Reading the interface between a nanobody and a methyltransferase domain

The target is a methyltransferase domain-containing protein from Pseudomonadota, possibly just one domain of it. The site is a mostly helical surface where hydrophobic side chains lie among charged ones.

Target sequence: MSARHQEILKDNLFTGKIGAEYEFLRIMCPNHTVLAKRVGETVAEWKPGAALKGVEVGCGTGISTLALLAARDDLTLIAIDSAAKMIDQARESLADYVSRGRVDFRQADALEALKALPAASVDVVASNYAIHNFTQDYRAQVLAEIHRVLVPGGLFVNGDRYAIDDRAAHLADTQAMVRQWFRLFRELDRLDLLEDWIVHLYSDESPEHIMYYQPSLTQLAETGFAVTVDFREGVDTLLKAIKT

Starting nanobody: EVQLVESGGGVVQPGGSLRLSCAASGFPSKGGVLYWYRQAAGIERELIASIFSDGSTNYVDSVKGRFTISRDNSENTMYLQMNSLRAEDTGLYYCAKLTLSSNFRPGNFGGVKFVWGQGTLVTVSS

In silico complex, binder last:
């Protein structure tokens, strides 16, 4: 029998500027911090004893990047984000890992960066709360490129929001999340900032972007992955997709 | 000007108790999430507990059942009751308050800021 998920990353790993962002996510979106750690821990358990080459899609300011790098010492990582401001913050926060050659942060379009890599050249592709931001057509192309760049038997691990297929249940989940946002932004006397978060949610929920759970599992299978879901609460999902 | 001032640190034997206080002043609002961090020598600061203005709390596993965070919103003061103290609890204890700058946006959390106190020293030794 396979063992259950081992928790090896602690919350106190996330310090400094990343620590402030991490703690805020624990308040606003509690599962975001769970998934950041689980992405790293999933890679830590993957092919132990072999040095891994990895790519991270949508690294942001480096929260999940840190989880990946801290979870195992024999991982080298190309971390991709299109936003210059995100890349600059990630490089600063993870400067020690950069100086040791453990991570190379690249400001690039995800699809273009993946296309620049040879087929079957990386062991692991990781992502955390980035894939859901893509349009349906762009996402399909990114997933195909993730499949292409992975070695046979390679791993794509994604921690992300996958909408609940039952529409009423999904609306109820969204409403509960928005209630928590009102509580927090009122607590901080910053309801002025909540408007941006509501508008962002509309984009995530649009037909062009929304990433439904079962259709997404089907999409990954049709792309050539064998998929296992290791964690799901509401929309928050940790999945493994192994190139077959 | 915004300030957080910790007090109540000291020397205590293993198994003993201390109560730390954090007084907040100069903030435009008495609300907001308040935090306790600790820092042992040679180690980065560690979050140990947090509390909302409504009294809801979070703790890291290493202090659950031993430490209790509380707040008095009328006095804009937070407390940390520390019981069953151990040698590994020795360190500098900081309170912090979360604020959001106007740069805080979806997908960019760089506008999250903490205001820190100067810290109060807790020494657990026999």
């Amino acid at each position: 029998m396979s063992a259950r998920h081992q928790e090896i990353l602690k919350d106190n790993l996330f310090t400094g500027k990343i620590g402030a962002e991490y703690e805020f996510l624990r308040i606003m979106c509690p599962n975001h911090t769970v998934l950041a750690k689980r992405v790293g821990e999933t890679v830590a358990e993957w092919k132990p004893g072999a040095a891994l080459k990895g790519v991270e899609v949508g690294c942001g300011t480096g929260i999940s990047t840190l989880a990946l790098l801290a979870a195992r010492d024999d991982l080298t990582l190309i971390a991709i984000d299109s936003a210059a401001k995100m890349i600059d913050q990630a490089r600063e926060s993870l400067a020690d890992y950069v100086s040791r050659g453990r991570v190379d942060f690249r400001q690039a379009d995800a699809l273009e960066a993946l296309k620049a890599l040879p087929a079957a050249s990386v062991d692991v592709v990781a992502s955390n709360y980035a894939i859901h931001n893509f349009t349906q057509d762009y996402r399909a192309q990114v997933l195909a490129e993730i499949h292409r760049v992975l070695v046979p038997g390679g791993l794509f691990v994604n921690g992300d929001r996958y909408a609940i297929d039952d529409r009423a249940a999904h609306l109820a989940d969204t409403q509960a999340m928005v209630r928590q946002w009102f509580r927090l932004f009122r607590e901080l006397d910053r309801l002025d900032l909540l408007e941006d978060w509501i508008v962002h949610l509309y984009s995530d929920e649009s037909p062009e972007h929304i990433m439904y759970y079962q259709p997404s599992l089907t999409q990954l299978a049709e792309t050539g992955f064998a998929v296992t879901v290791d964690f799901r609460e509401g929309v928050d999902t940790l999945l493994k997709a192994i190139k077959t | 000007e915004v300030q957080l001032v910790e007090s109540g640190g000291g020397v205590v034997q293993p198994g003993g108790s201390l109560r730390l206080s954090c007084a907040a002043s100069g903030f435009p609002s008495k609300g907001g999430v308040l935090y306790w961090y600790r820092q042992a020598a040679g180690i980065e600061r560690e979050l140990i507990a947090s509390i909302f203005s409504d009294g809801s709390t979070n703790y890291v596993d290493s202090v659950k059942g031993r430490f209790t965070i509380s707040r008095d919103n009328s006095e804009n003061t937070m407390y940390l009751q520390m019981n069953s103290l151990r040698a590994e609890d020795t360190g500098l204890y900081y309170c912090a308050k979360l604020t959001l700058s106007s740069n805080f946006r979806p997908g960019n959390f760089g506008g999250v800021k903490f205001v820190w106190g100067q810290g109060t020293l807790v020494t657990v030794s026999s």

At the start, the binder's CDR3 rests against target F24, L188, L193 and W197, while its CDR2 forms hydrogen bonds with target R183 and E187. Every structure and outcome here comes from computation, and none from an assay. Each variant is made from the best design so far, called the reference, and compared with it. Edits always name binder residues.

How does V33→R + F114→K alter the way the binder recognises the target?

Result: Predicted recognition worsens, and the reference stands. In CDR1, V33 only grazes target E187, while F114 in CDR3 lies against target E23. Positive charges might seem to suit these acidic neighbours, but the variant cannot be placed reliably, so no new contacts explain the loss.

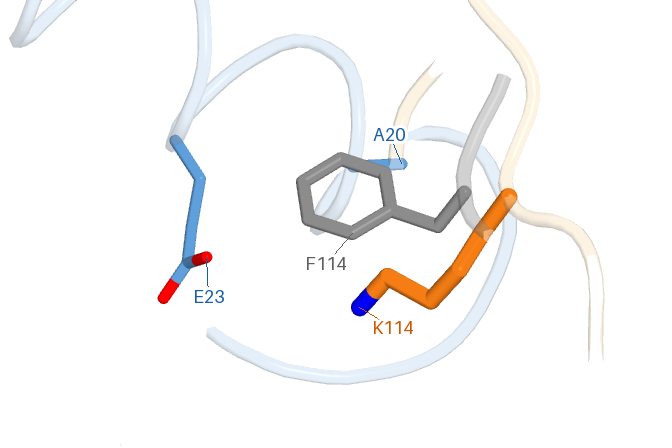
F114→K near target A20 and E23, with the old side chain gray, the new one orange and target residues blue. Each close-up shows one of several predicted models, with close polar atoms joined by dashes; a bond that most other predictions lack is treated as absent in the text.

Would swapping the reference for the G107→F variant improve our binder?

Result: Yes, a predicted improvement, and it becomes the reference. The CDR3 glycine hardly reaches target M86, whereas phenylalanine settles against target H200. Binder Q39 gains hydrogen bonds to target I8 and N12, although binder R105 loses its salt bridge to target D196. The added contacts plausibly outweigh that loss.

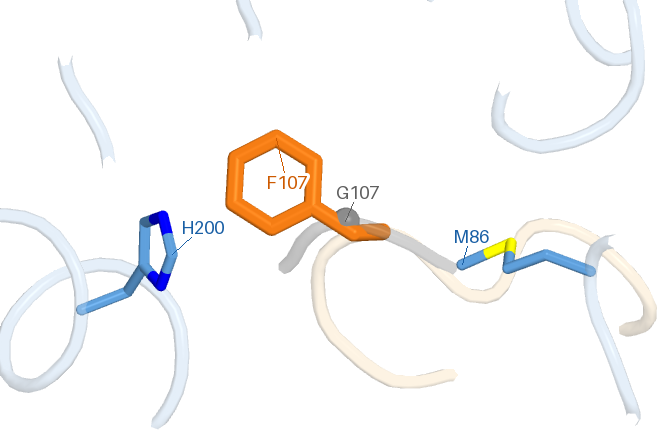
G107→F with target M86 and H200.

Is S102→E + N108→Y likely to hurt the interaction?

Result: Yes, it is predicted to hurt, so neither CDR3 edit is kept. Position 102 only brushes target R190 with either side chain, so the new charge finds no salt bridge. Position 108 trades target K85 for A83 and M86. These contacts do not reveal which edit costs more.

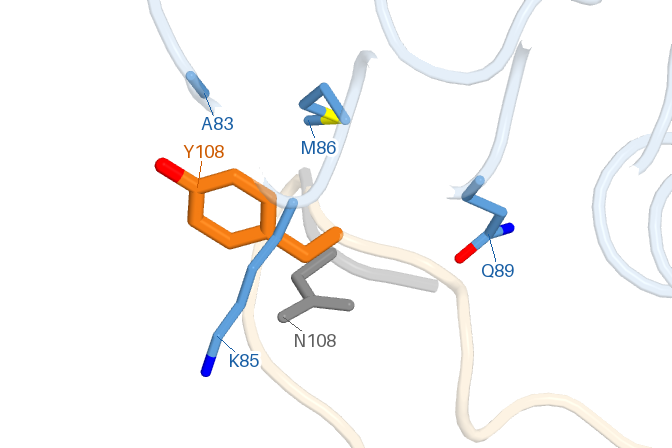
N108→Y with target A83, K85, M86 and Q89.

Relative to the reference, would G31→R + G32→R + N108→W be expected to raise or lower binding?

Result: Predicted binding rises, and all three edits carry forward. In CDR1, R31 stays at the fringe of target E187, but R32 lies against target L188 and hydrogen-bonds to its backbone. W108 keeps the contact with target K85, extends over M86 and hydrogen-bonds to Q89. Longer reach in either loop could explain the gain.

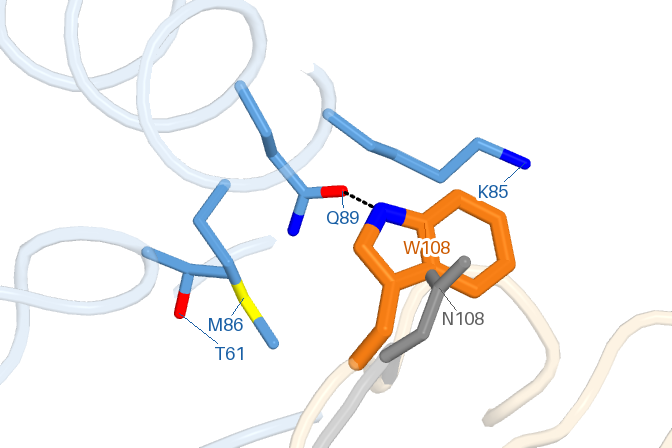
N108→W with target T61, K85, M86 and Q89.

What does F52→I do to recognition of the target?

Result: Predicted recognition worsens sharply, so F52 stays. Its ring in CDR2 lies against target R183 and E187, whereas isoleucine finds no lasting contact. The binder shifts, losing CDR1 hydrogen bonds to target E187 and L188. The phenyl ring's particular shape probably helps seat both loops.

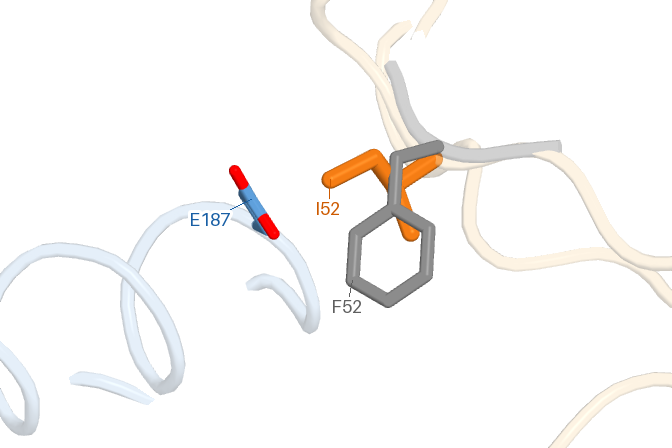
F52→I beside target E187, with the earlier binder overlaid on the variant's pose.

Would we gain by trading the reference for R32→E + F114→Y?

Result: No, a large predicted setback, and both edits are dropped. In the reference, R32 bonds to the backbone of target L188, and F114 nestles among target A20, E23, F24 and I27. A glutamate side chain cannot donate that bond, and tyrosine adds a polar hydroxyl. Either could matter, but the variant has no dependable pose to inspect.

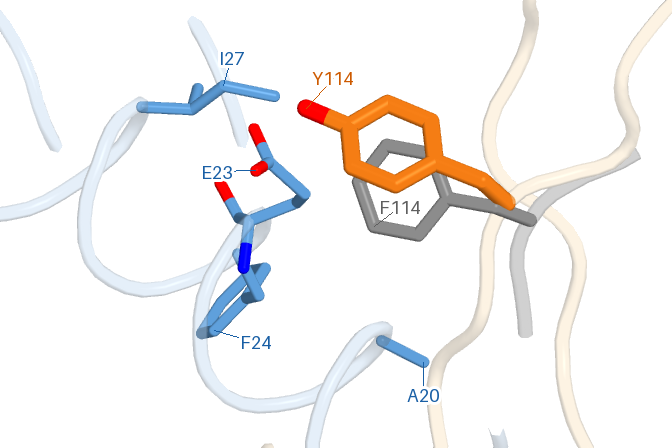
F114→Y overlaid on the reference's pose, with target A20, E23, F24 and I27.

Should we expect V33→F + S101→P to harm the interaction?

Result: Yes, the predicted harm is severe, and the reference is unchanged. Proline preserves the backbone hydrogen bond from position 101 to target R190. Position 33, however, gives up its backbone bond to target E187 and meets I27 and L188 instead. The binder moves and its Y37 loses target E23, perhaps to accommodate the bulkier ring.

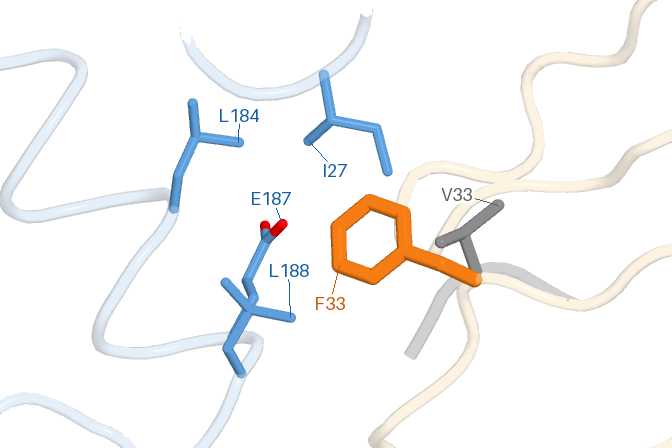
V33→F with target I27, L184, E187 and L188, the earlier binder overlaid on the variant's pose.

Would Y35→F + S101→D + F109→Y raise or lower expected binding?

Result: Expected binding falls steeply, and none is kept. Position 35 still touches target I27, and position 109 retains its neighbours, but D101 loses the backbone bond to target R190 as the binder repositions. That makes aspartate a suspect, without clearing either hydroxyl change.

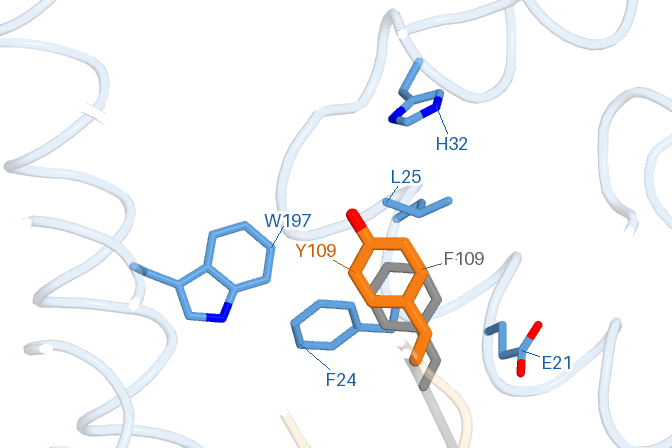
F109→Y with target E21, F24, L25, H32 and W197.

How does F104→A + P106→S change recognition?

Result: Predicted recognition improves, giving a new reference. Alanine surrenders the ring's contacts with target F24, F185, L193 and W197 but gains a backbone hydrogen bond to R190. Serine gives up proline's contacts with target D196 and W197 and only skims L193. CDR3 appears to resettle, since binder F107 now lies on target F24, L25 and W197, which may compensate for the missing ring.

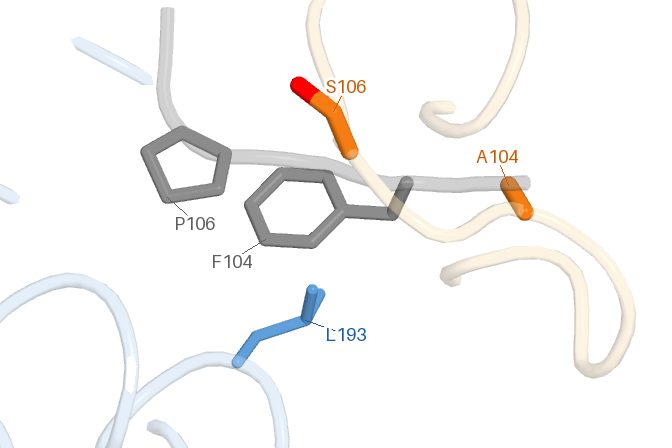
F104→A + P106→S near target L193, with the earlier binder overlaid on the variant's pose.

Would replacing the reference with V33→M + F107→W + F114→R be an improvement?

Result: No, a major predicted setback, so we keep the reference. There, V33 holds target E187, F107 covers target F24, L25 and W197, and F114 also meets target F24. Extra bulk or a charge among hydrophobic groups may be disruptive, but without a trustworthy pose the cause stays open.

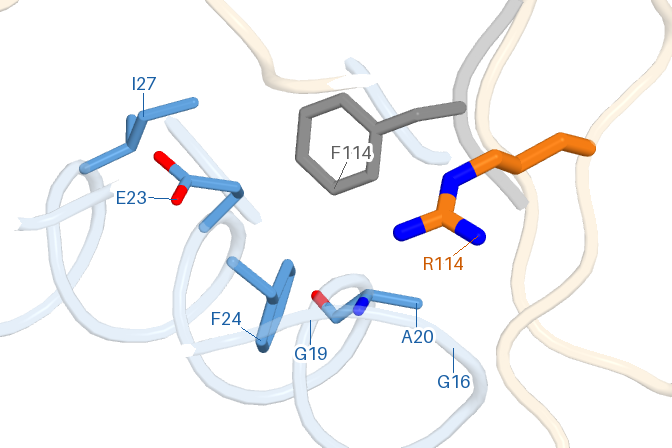
F114→R with target A20, E23, F24 and I27.

Is F52→R + S53→N + S56→G likely to weaken the interaction?

Result: Yes, it is predicted to weaken greatly, and CDR2 stays as it is. The edits replace the ring against target R183 and E187, along with both serines that hydrogen-bond to that pair. Arginine might also repel target R183, although no reliable placement emerges to confirm this.

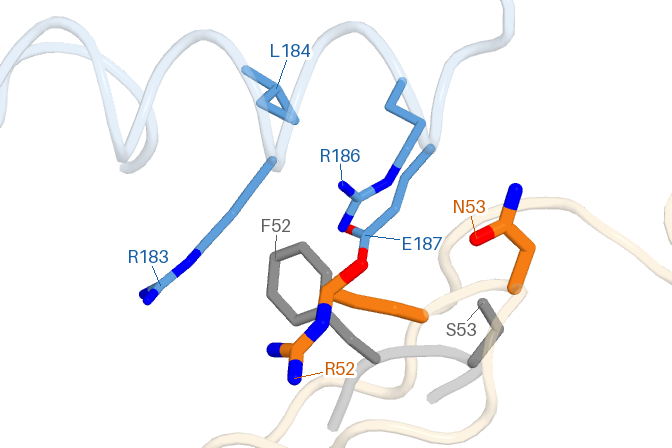
F52→R + S53→N with target R183, L184, R186 and E187.

Compared with the reference, should R32→M + Y35→F + W108→A bind more or less strongly?

Result: Far less strongly, by prediction, so the edits are discarded. M32 exchanges target L188 for a backbone bond to E187, while F35 still meets target I27. Where W108 spans target E21, L25, T61 and M86, alanine reaches only M86. The binder shifts, and the lost coverage is one plausible contributor.

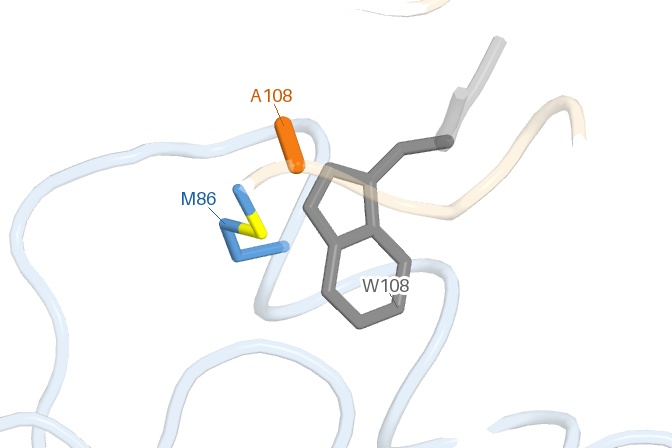
W108→A beside target M86, with the earlier binder overlaid on the variant's pose.

How is recognition affected by N58→Y + G110→N?

Result: Predicted recognition worsens, and the reference holds. In CDR2, N58 hydrogen-bonds to target R183, whereas tyrosine has no stable partner. In CDR3, N110 makes fuller contact with target K17 than glycine does, apparently too little to compensate.

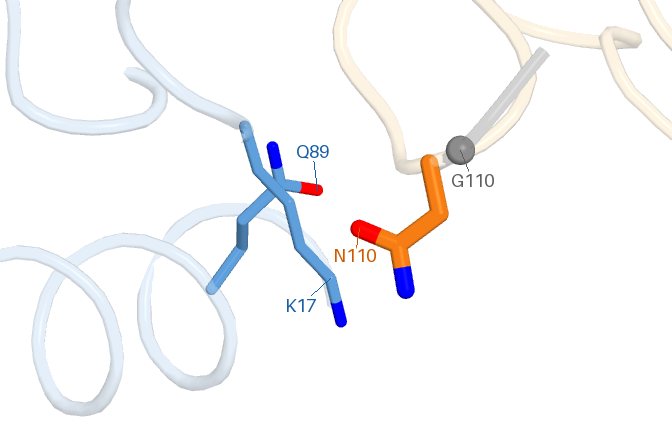
G110→N with target K17 and Q89.

Would switching to F114→Y alone improve the binder?

Result: No, a large predicted setback, so F114 remains. A single added hydroxyl leaves the binder without a convincing pose. The space among target A20, E23, F24 and I27 probably favors a ring with no polar addition, which also fits the losses in variants carrying lysine or arginine here.

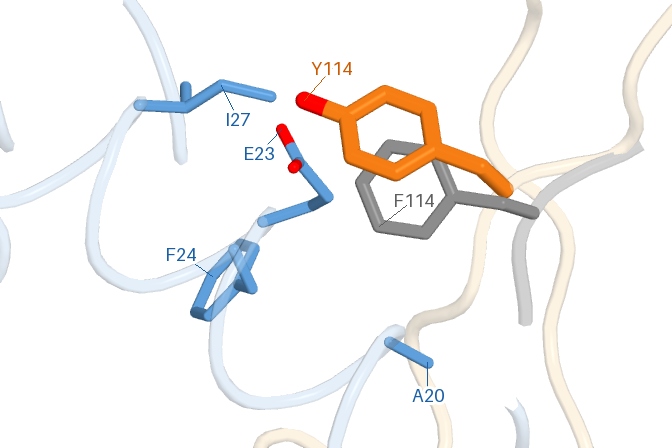
F114→Y among target A20, E23, F24 and I27, overlaid on the reference's pose.

Is F52→W likely to hurt the interaction?

Result: Yes, the predicted damage is large, and the edit is rejected. Tryptophan leaves target R183 and E187 for I27 as the binder reorients. Since isoleucine also fares badly, this position seems to need phenylalanine's size and shape, beyond simple hydrophobicity.

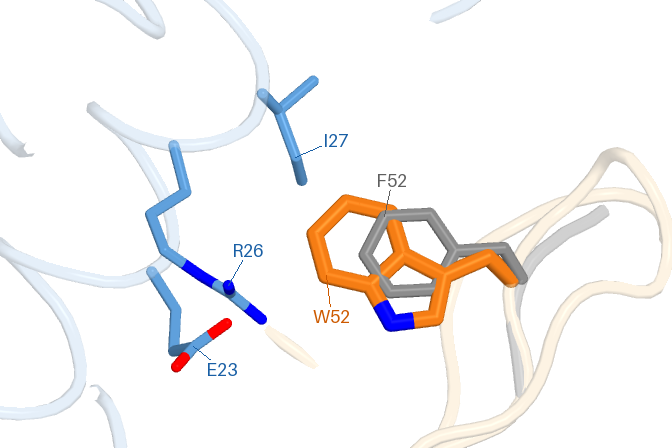
F52→W with target E23, R26 and I27, the earlier binder overlaid on the variant's pose.

Would L98→I + F107→I be expected to raise or lower binding?

Result: Predicted binding rises, and both CDR3 edits are kept. I98 retains target F24 and L188 and adds I27. I107 keeps target F24 and W197 but releases L25, while binder F109 gains a backbone hydrogen bond to target Q89. Isoleucine's branching may fit this surface better, though neither edit is tested alone.

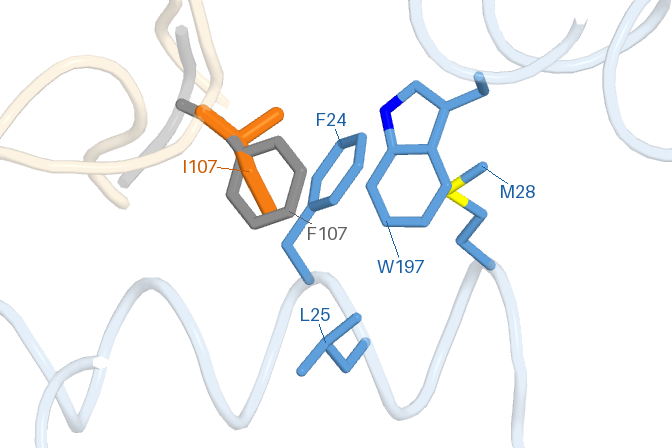
F107→I with target F24, L25, M28 and W197.

The best design overall is predicted to be far better than the start, and differs from it by G31→R + G32→R + L98→I + F104→A + P106→S + G107→I + N108→W.

Final nanobody: EVQLVESGGGVVQPGGSLRLSCAASGFPSKRRVLYWYRQAAGIERELIASIFSDGSTNYVDSVKGRFTISRDNSENTMYLQMNSLRAEDTGLYYCAKITLSSNARSIWFGGVKFVWGQGTLVTVSS

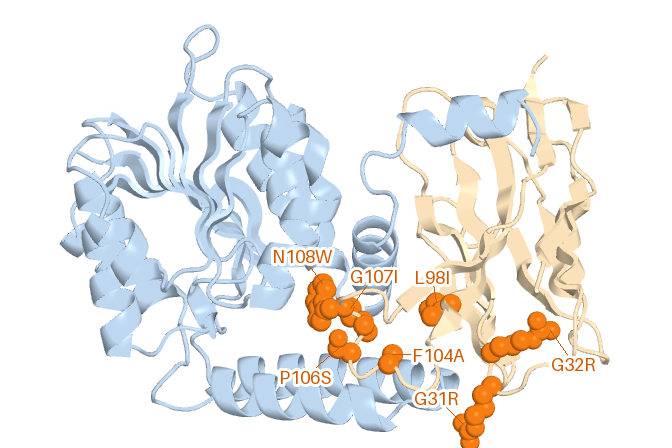
The final complex, with the target pale blue, the binder pale orange and side chains that differ from the start as orange spheres.

What, then, does this target want? The predictions favor hydrophobic coverage of target F24, L25, I27, L188 and W197, supplied by binder I98, L100, I107, W108 and F114. Beside that patch, they favor small polar side chains at binder 53, 56 and 58 to bond with target E187 and R183. Backbone bonds run from binder V33 to target E187, and from binder S101 and A104 to target R190. The framework contributes too, with binder Y37 and R45 engaging target E23, and binder Q39 reaching target I8 and N12.

The clearest preferences, each backed by single edits, are phenylalanine at binder 52 and 114 and a hydrophobic side chain in place of glycine at 107. The predictions argue against isoleucine or tryptophan at 52 and tyrosine at 114. More tentatively, because the edits come in groups, they disfavor bulk at 33, proline or aspartate at 101, alanine at 108 and positive charge at 114.